The target is a leucine-rich repeat protein from Brachyspira.

Target sequence: MTTIGDSAFGYCRKLTTITIPANVISIGDLVFSTCESLTSITFLSANPPSINGDNTFKGTILKTIYVPTGASAAYQSLKGKHGISADVVITEM

Starting minibinder sequence: MKSRKEELDFAIELADIFYYQNDGTVDIEDYKNSSLNILKLIKDKELKEEFIKYIKKRIIEIIKNQ

Folding the sequences together gives this model.
Amino acid sequence: MTTIGDSAFGYCRKLTTITIPANVISIGDLVFSTCESLTSITFLSANPPSINGDNTFKGTILKTIYVPTGASAAYQSLKGKHGISADVVITEM
Amino acid sequence: MKSRKEELDFAIELADIFYYQNDGTVDIEDYKNSSLNILKLIKDKELKEEFIKYIKKRIIEIIKNQ
């Protein structure tokens, strides 16, 4: 699996956390749209997937992004984009 | 990785993220909605049928965990 297509987890209102497998290189628009309980996401890849939408995380309450050791600098560009709060905390595992 | 088996395995892995990460206590409407969205991403008719068969079995398991 290399791509998570548009809207794949849209309106998963009870989803609180999710882990993105390392081989995902692309995430579409609206993928987590209206995941109203989503507070954290974990990326297993040291290289951020491309996020191909302005609203991929619209309607989430995302507070923490977990990334591999050494990867936090690569993920900083996600802050304030794609519906992600500029205040999100990027934490290395 | 473009094989049919790998494509089906990825779709199943994606659909089951909720199930395994939540010890089988996933919200059934969330699982049904995400499974339908993932189904739309599969082009091959035979793979769609295999995915549907798998999702139906998983839904039974989710109901048993309720």
């Amino acid at each position: 699996m290399t791509t998570i297509g548009d809207s794949a987890f849209g309106y998963c209102r009870k989803l609180t956390t999710i882990t993105i497998p390392a081989n995902v290189i692309s995430i579409g628009d609206l993928v987590f749209s209206t995941c109203e309980s989503l507070t954290s996401i974990t990326f297993l890849s040291a290289n951020p997937p491309s996020i191909n939408g302005d609203n991929t995380f619209k309607g989430t309450i995302l507070k923490t992004i977990y990334v591999p050791t050494g990867a936090s600098a690569a993920y900083q560009s996600l802050k304030g984009k794609h519906g992600i709060s500029a205040d999100v905390v990027i934490t290395e595992m | 990785m473009k094989s049919r088996k790998e494509e089906l395995d990825f779709a199943i892995e994606l659909a089951d993220i909720f199930y395994y990460q939540n010890d089988g206590t996933v919200d059934i409407e969330d699982y049904k909605n995400s499974s339908l969205n993932i189904l739309k991403l599969i082009k091959d008719k035979e793979l769609k049928e295999e995915f549907i068969k798998y999702i139906k079995k998983r839904i039974i398991e989710i109901i048993k965990n309720q």

Every structure and effect on binding described here came from computation and is at best a reasonable guess, with nothing measured.

## Mutant 1: positions 10 and 34

The starting design received p.Phe10Thr/p.Ser34Phe, which together were predicted to be neutral. Position 10, in the binder's first helix, still lay against target Met1, and position 34, in the second helix, still met target Phe9. Binder Ile17 gained contact with target Pro21, but moving the aromatic bulk brought no evident advantage. The starting design remained the current lead.

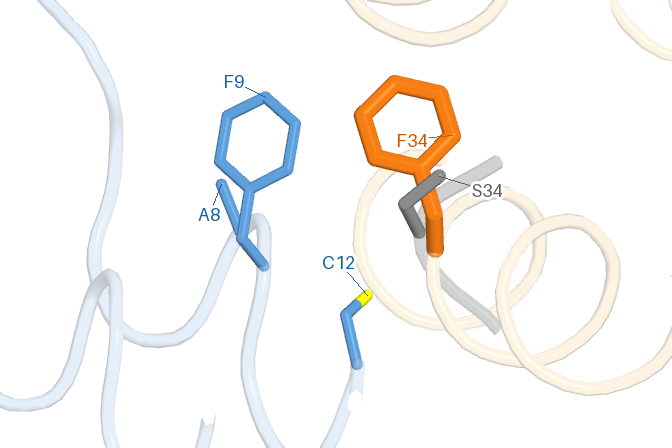
Edit p.Ser34Phe near target Ala8, Phe9 and Cys12, with the old side chain gray, the new one orange and target residues blue. In every panel, a dashed line is a polar contact in that particular model; the description keeps to bonds found in a majority of the models.

## Mutant 2: positions 10 and 22

With p.Phe10Asp/p.Asn22Gln, predicted affinity rose sharply. Asp10 kept the contact with target Met1, while Gln22, in the loop between the helices, just grazed target Thr17, where Asn22 had found no stable partner. Binder Leu14 reached target Ala8, and binder Ser34 exchanged packing on target Phe9 for a hydrogen bond to the Ala8 backbone.

An acid might suit the target's positively charged amino terminus, but neither edit was tested alone. Both entered the current lead.

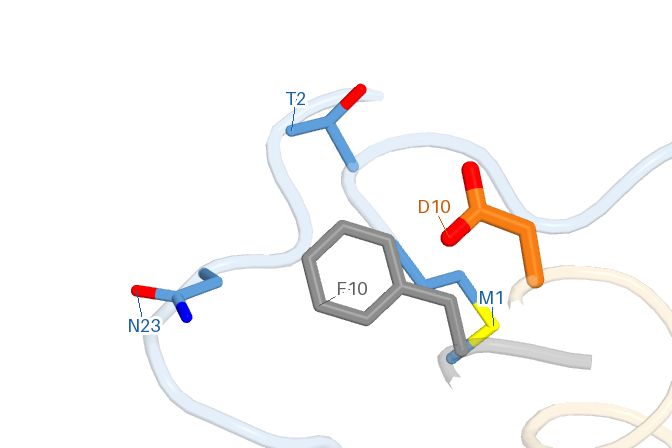
Edit p.Phe10Asp beside target Met1, Thr2 and Asn23.

## Mutant 3: position 37

The edit p.Asn37Ser was predicted to be deleterious. From the second helix, Asn37 had packed against target Ser7 and Ala8 and hydrogen-bonded to the backbone of target Ser7 and Gly10. Serine kept all but the Gly10 bond, probably because its short hydroxyl side chain could not span the same distance as an amide. Asn37 was retained.

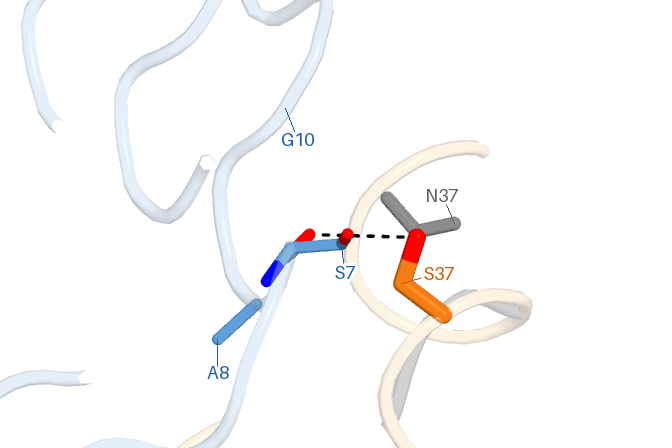
Edit p.Asn37Ser with target Ser7, Ala8 and Gly10.

## Mutant 4: positions 27 and 30

The calculation strongly disfavored p.Asp27Asn/p.Asp30Glu. In the current lead, loop residue Asp27 lay against target Lys14. Asp30, in the second helix, packed on target Cys12 and Lys14 and hydrogen-bonded to the backbone of Arg13, Lys14 and Leu15.

The mutant could not be placed reliably on the target. Removing a charge near lysine or lengthening a backbone-binding acid could each have been responsible, and both aspartates stayed.

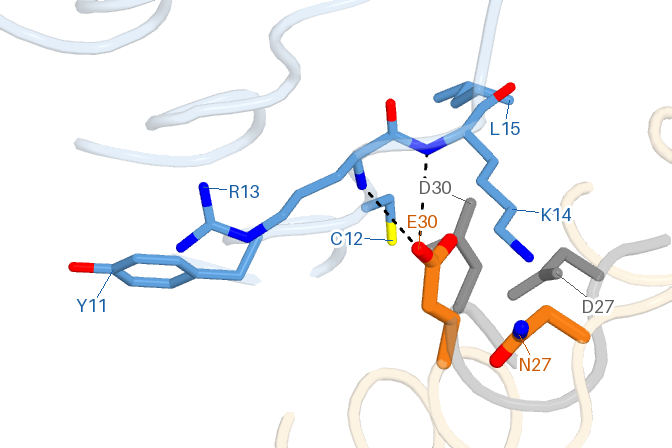
Edits p.Asp27Asn/p.Asp30Glu by target residues Tyr11 through Leu15.

## Mutant 5: positions 13 and 21

The mutant carrying p.Glu13Ile/p.Gln21Glu was predicted to bind far more weakly. Glu13, in the first helix, had touched target Met1, while loop residue Gln21 had rested on target Thr19 and hydrogen-bonded to its backbone. The pair removed an acid near the target's amino terminus and added one beside Thr19. With no dependable model of the complex, their effects could not be separated, and neither was kept.

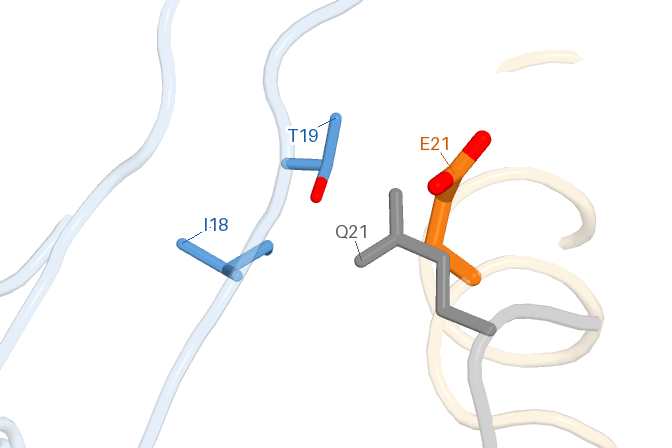
Edit p.Gln21Glu next to target Ile18 and Thr19.

## Mutant 6: positions 21 and 27

Predicted affinity fell steeply with p.Gln21Val/p.Asp27Glu, and the binding arrangement became uncertain. Valine's side chain could not supply the hydrogen bond that Gln21 had made to target Thr19. Glutamate preserved the charge near target Lys14 but extended its reach. Either change might have unsettled the binder's loop, and the current lead stood.

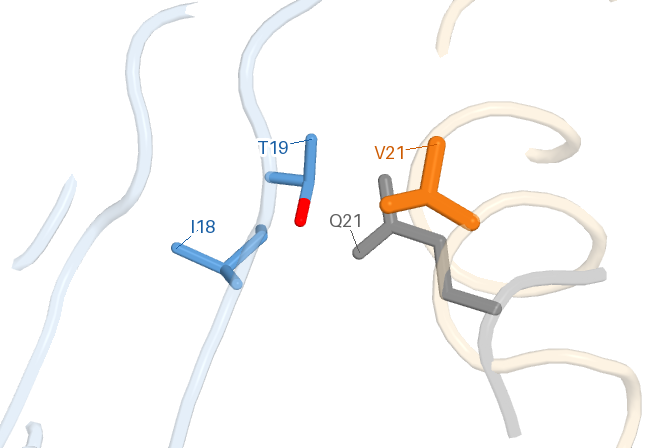
Edit p.Gln21Val alongside target Ile18 and Thr19.

## Mutant 7: position 17

After p.Ile17Glu, the modelled interface deteriorated. Ile17, in the first helix, had packed against target Phe9 and Pro21, whereas glutamate held only Pro21. Binder Leu14 also lost target Ala8, although binder Glu13 gained a hydrogen bond to the target Met1 backbone. A carboxylate was probably a poor match for this nonpolar patch, since shielding a charge from water is costly. Ile17 stayed.

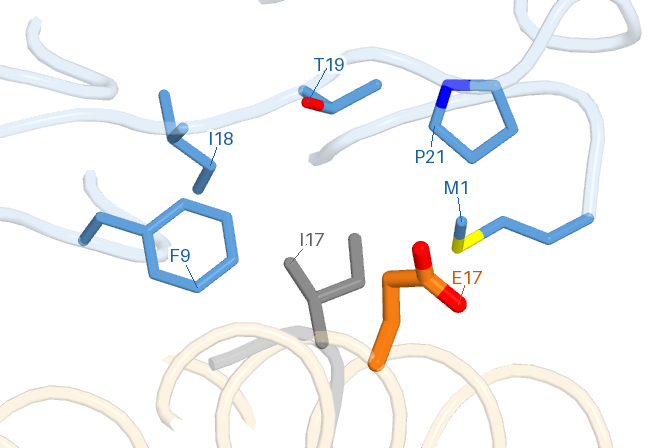
Edit p.Ile17Glu among target Met1, Phe9, Ile18, Thr19 and Pro21.

## Mutant 8: position 30

On its own, p.Asp30Leu was predicted to be strongly deleterious, and no credible complex emerged. Leucine branches much as aspartate does, but its side chain cannot accept hydrogen bonds from the backbone of target Arg13, Lys14 and Leu15. This suggested that the site needed polar chemistry as well as shape. The current lead kept Asp30.

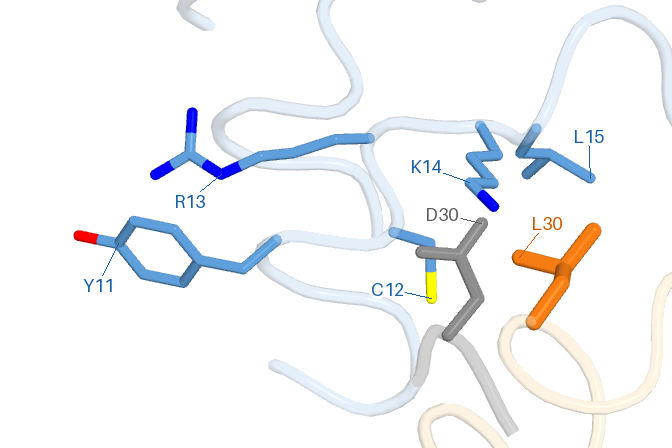
Edit p.Asp30Leu facing target residues Tyr11 through Leu15.

## Mutant 9: positions 14 and 30

The pair p.Leu14Phe/p.Asp30Trp was heavily disfavored by the calculation and gave no reliable placement. Leu14, in the first helix, had nestled among target Met1, Ile4, Ala8 and Phe9, where a rigid ring might have been crowded. However, tryptophan also removed the Asp30 carboxylate, whose loss had been very costly in mutant 8, so little could be concluded about Phe14. Both edits were dropped.

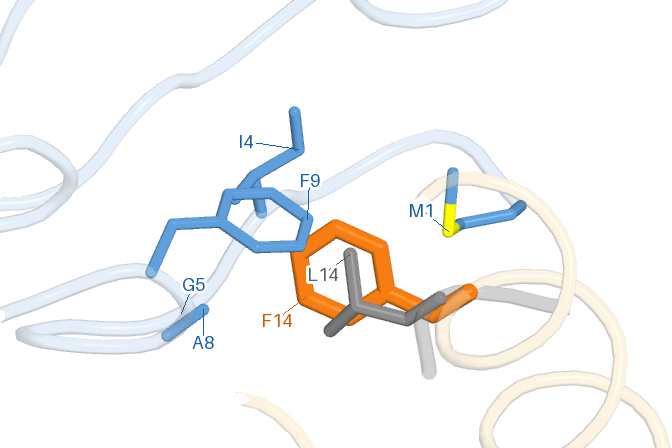
Edit p.Leu14Phe, laid onto the current lead's pose, with target Met1, Ile4, Gly5, Ala8 and Phe9.

## Mutant 10: position 21

With p.Gln21Arg, the design was predicted to bind much more weakly. Gln21 had fitted against target Thr19, but the arginine mutant had no well-defined position on the target. Arginine is a capable hydrogen-bond donor, so its length or charge seemed the likelier problem. The edit was discarded.

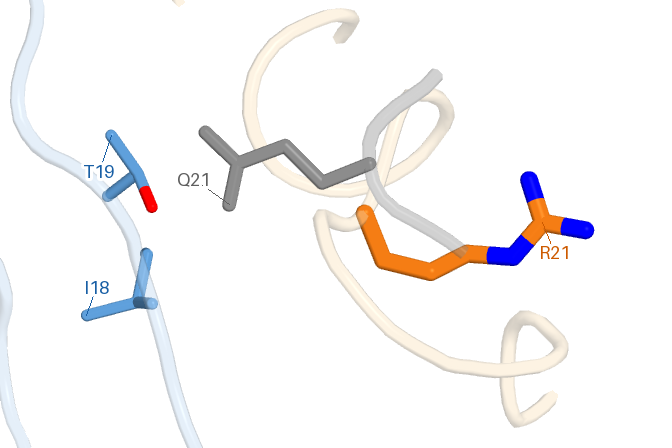
Edit p.Gln21Arg near target Ile18 and Thr19.

## Mutant 11: position 21

The edit p.Gln21Lys lowered predicted affinity greatly. Lysine lost both the packing and the backbone hydrogen bond at target Thr19 and found no lasting substitute, although binder Ser34 regained target Phe9. Together with arginine, this suggested that long, positive side chains did not suit the position. The current lead was unchanged.

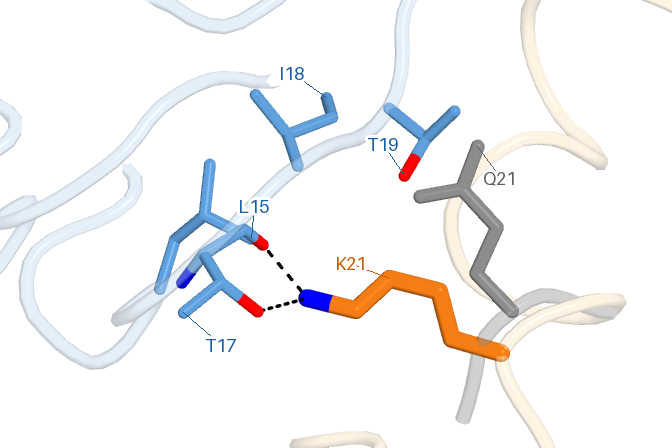
Edit p.Gln21Lys with target Leu15, Thr17, Ile18 and Thr19.

## Mutant 12: positions 14 and 38

The modelled interface deteriorated severely with p.Leu14Lys/p.Ile38Val, leaving no trustworthy pose. Lysine put a charge where Leu14 had met the nonpolar target residues Met1, Ile4, Ala8 and Phe9. Valine shortened a second-helix side chain that had touched target Ala8. Charge burial was a plausible cause, though it was not isolated, and neither edit was carried forward.

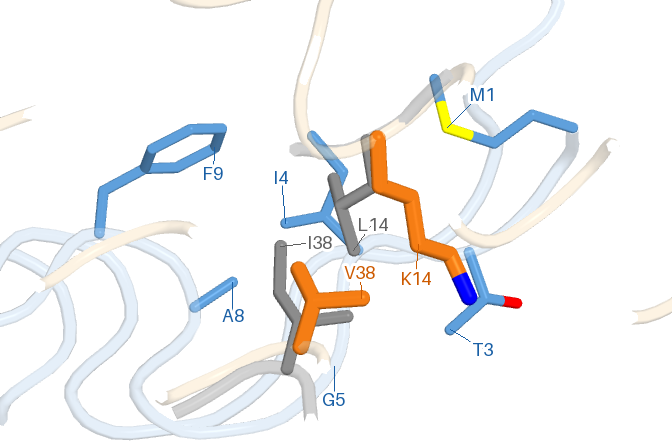
Edits p.Leu14Lys/p.Ile38Val around target Met1, Thr3, Ile4, Gly5, Ala8 and Phe9.

## Mutant 13: position 22

The mutant with p.Gln22Tyr was predicted to bind more tightly. Where Gln22 had only brushed target Thr17, tyrosine packed on target Leu15 and hydrogen-bonded to the backbone and side chains of target Thr16 and Thr17. Binder Ser34 traded its bond to target Ala8 for packing on Phe9. A ring tipped with a hydroxyl seemed to suit this mix of nonpolar and polar neighbors. Tyr22 joined the current lead.

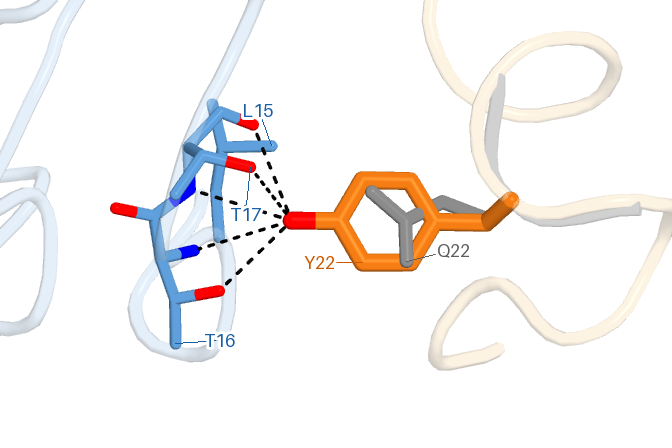
Edit p.Gln22Tyr beside target Leu15, Thr16 and Thr17.

## Mutant 14: positions 18 and 21

The calculation strongly favored p.Phe18Leu/p.Gln21Ser. Leu18, in the first helix, kept phenylalanine's partners, target Phe9, Cys12 and Leu15. Ser21 gave up target Thr19 and only skimmed Leu15, Thr17 and Ile18. Binder Tyr22 lost its hydrogen bonds to target Thr16 and the Thr17 backbone, while binder Ser34 recovered its bond to the target Ala8 backbone.

These contacts did not explain the gain. Smaller side chains may have let the binder settle more comfortably, but neither edit could be credited alone. The Thr19 bond was evidently dispensable in this combination, which became the current lead.

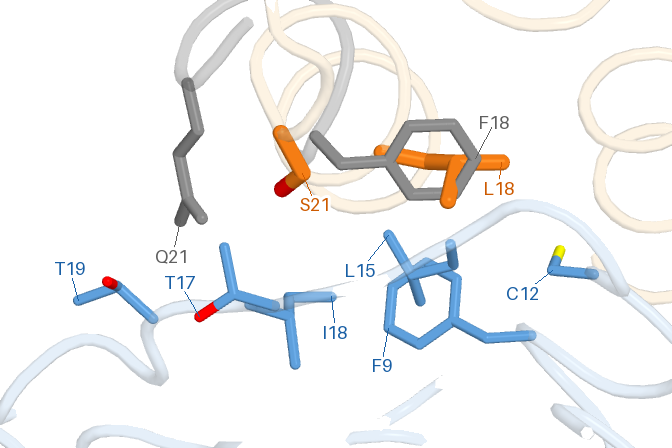
Edits p.Phe18Leu/p.Gln21Ser with target Phe9, Cys12, Leu15, Thr17, Ile18 and Thr19.

## Mutant 15: positions 18 and 30

Combining p.Leu18Tyr/p.Asp30Asn was predicted to be highly deleterious, and the complex could not be modelled with confidence. Tyrosine brought bulk and a hydroxyl to the nonpolar site formed by target Phe9, Cys12 and Leu15. Asparagine removed the charge facing the target backbone from Arg13 to Leu15 and replaced an acceptor oxygen with a donor group. Either could have hurt, and both were rejected.

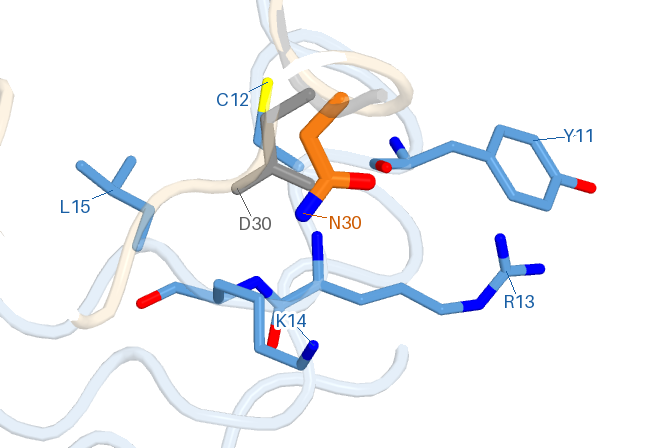
Edit p.Asp30Asn, laid onto the current lead's pose, by target residues Tyr11 through Leu15.

## Mutant 16: positions 10 and 13

Predicted affinity dropped markedly with p.Asp10Phe/p.Glu13Asp. The restored Phe10 touched target Thr3 as well as Met1, but the shorter Asp13 scarcely reached Met1, and binder Ser34 lost target Phe9. As in mutant 2, the design with Asp10 fared better than the one with Phe10, although a second edit again clouded the comparison. Asp10 and Glu13 remained.

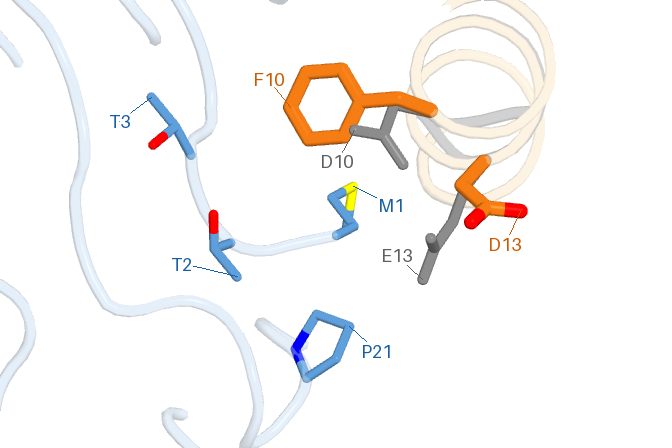
Edits p.Asp10Phe/p.Glu13Asp near target Met1, Thr2, Thr3 and Pro21.

## Mutant 17: position 22

The p.Tyr22Lys mutant was predicted to bind far more weakly. In the current lead, Tyr22 lay against target Lys14 and Leu15, whereas lysine made only glancing contact with target Thr16. Farther away, binder Asn33 lost its hydrogen bond to the target Tyr11 backbone, and binder Ser34 and Ile38 lost target Phe9 and Ala8, respectively. Loss of the ring, perhaps with repulsion from target Lys14, may have shifted the binder. Tyr22 was kept.

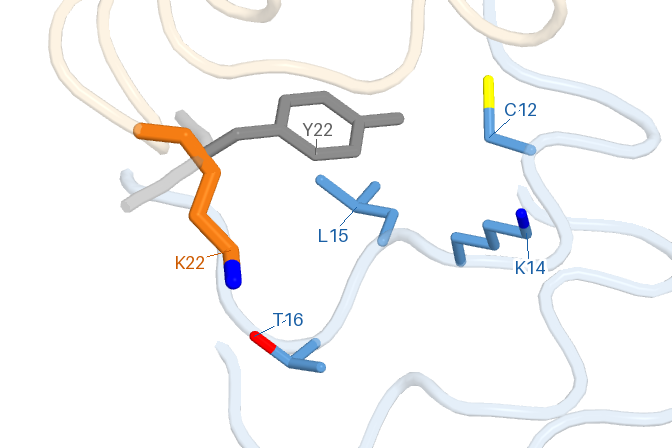
Edit p.Tyr22Lys with target Cys12, Lys14, Leu15 and Thr16.

## The resulting design

The best design overall was mutant 14, which differed from the start by p.Phe10Asp/p.Phe18Leu/p.Gln21Ser/p.Asn22Tyr. It was predicted to bind far more tightly than the starting design, with a confidently modelled interface.

Final sequence: MKSRKEELDDAIELADILYYSYDGTVDIEDYKNSSLNILKLIKDKELKEEFIKYIKKRIIEIIKNQ

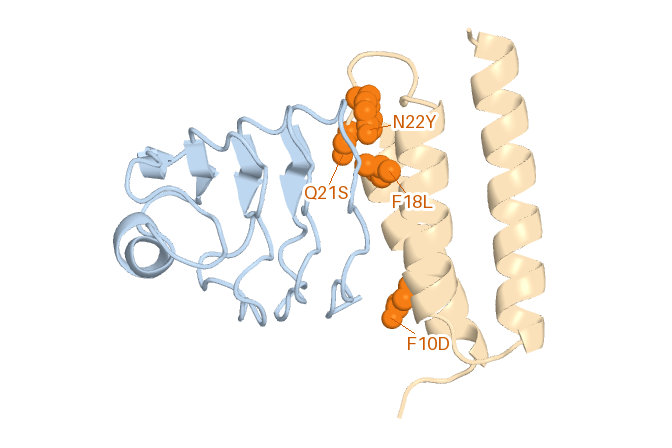
The whole final complex, with the target pale blue, the binder pale orange and side chains that differ from the start as orange spheres.

## What the target wants from a binder

The predictions favored aliphatic side chains along the binder's first helix: Leu14 against target Met1 and Ile4, Ile17 against Phe9, Ile18 and Pro21, and Leu18 against Phe9, Cys12 and Leu15. Beside target Met1, they favored designs with the acids Asp10 and Glu13, though neither was tested alone.

In the binder's second helix, the calculation favored short polar groups facing the target backbone. Asp30 bonded to target Arg13, Lys14 and Leu15, and every mutant replacing it was strongly disfavored. Binder Asn33, Ser34 and Asn37 bonded to target Tyr11, Ala8 and Ser7, respectively, while binder Ile38 and Leu41 covered target Ala8 and Gly5.

In the binder's loop, the preferred design had an aromatic Tyr22 on target Lys14 and Leu15, Asp27 beside target Lys14, and a small Ser21, which was tested only together with Leu18.

The predictions argued most directly against an acid at binder position 17, long positive side chains at 21, lysine at 22, a nonpolar replacement for Asp30 and shortening Asn37 to serine.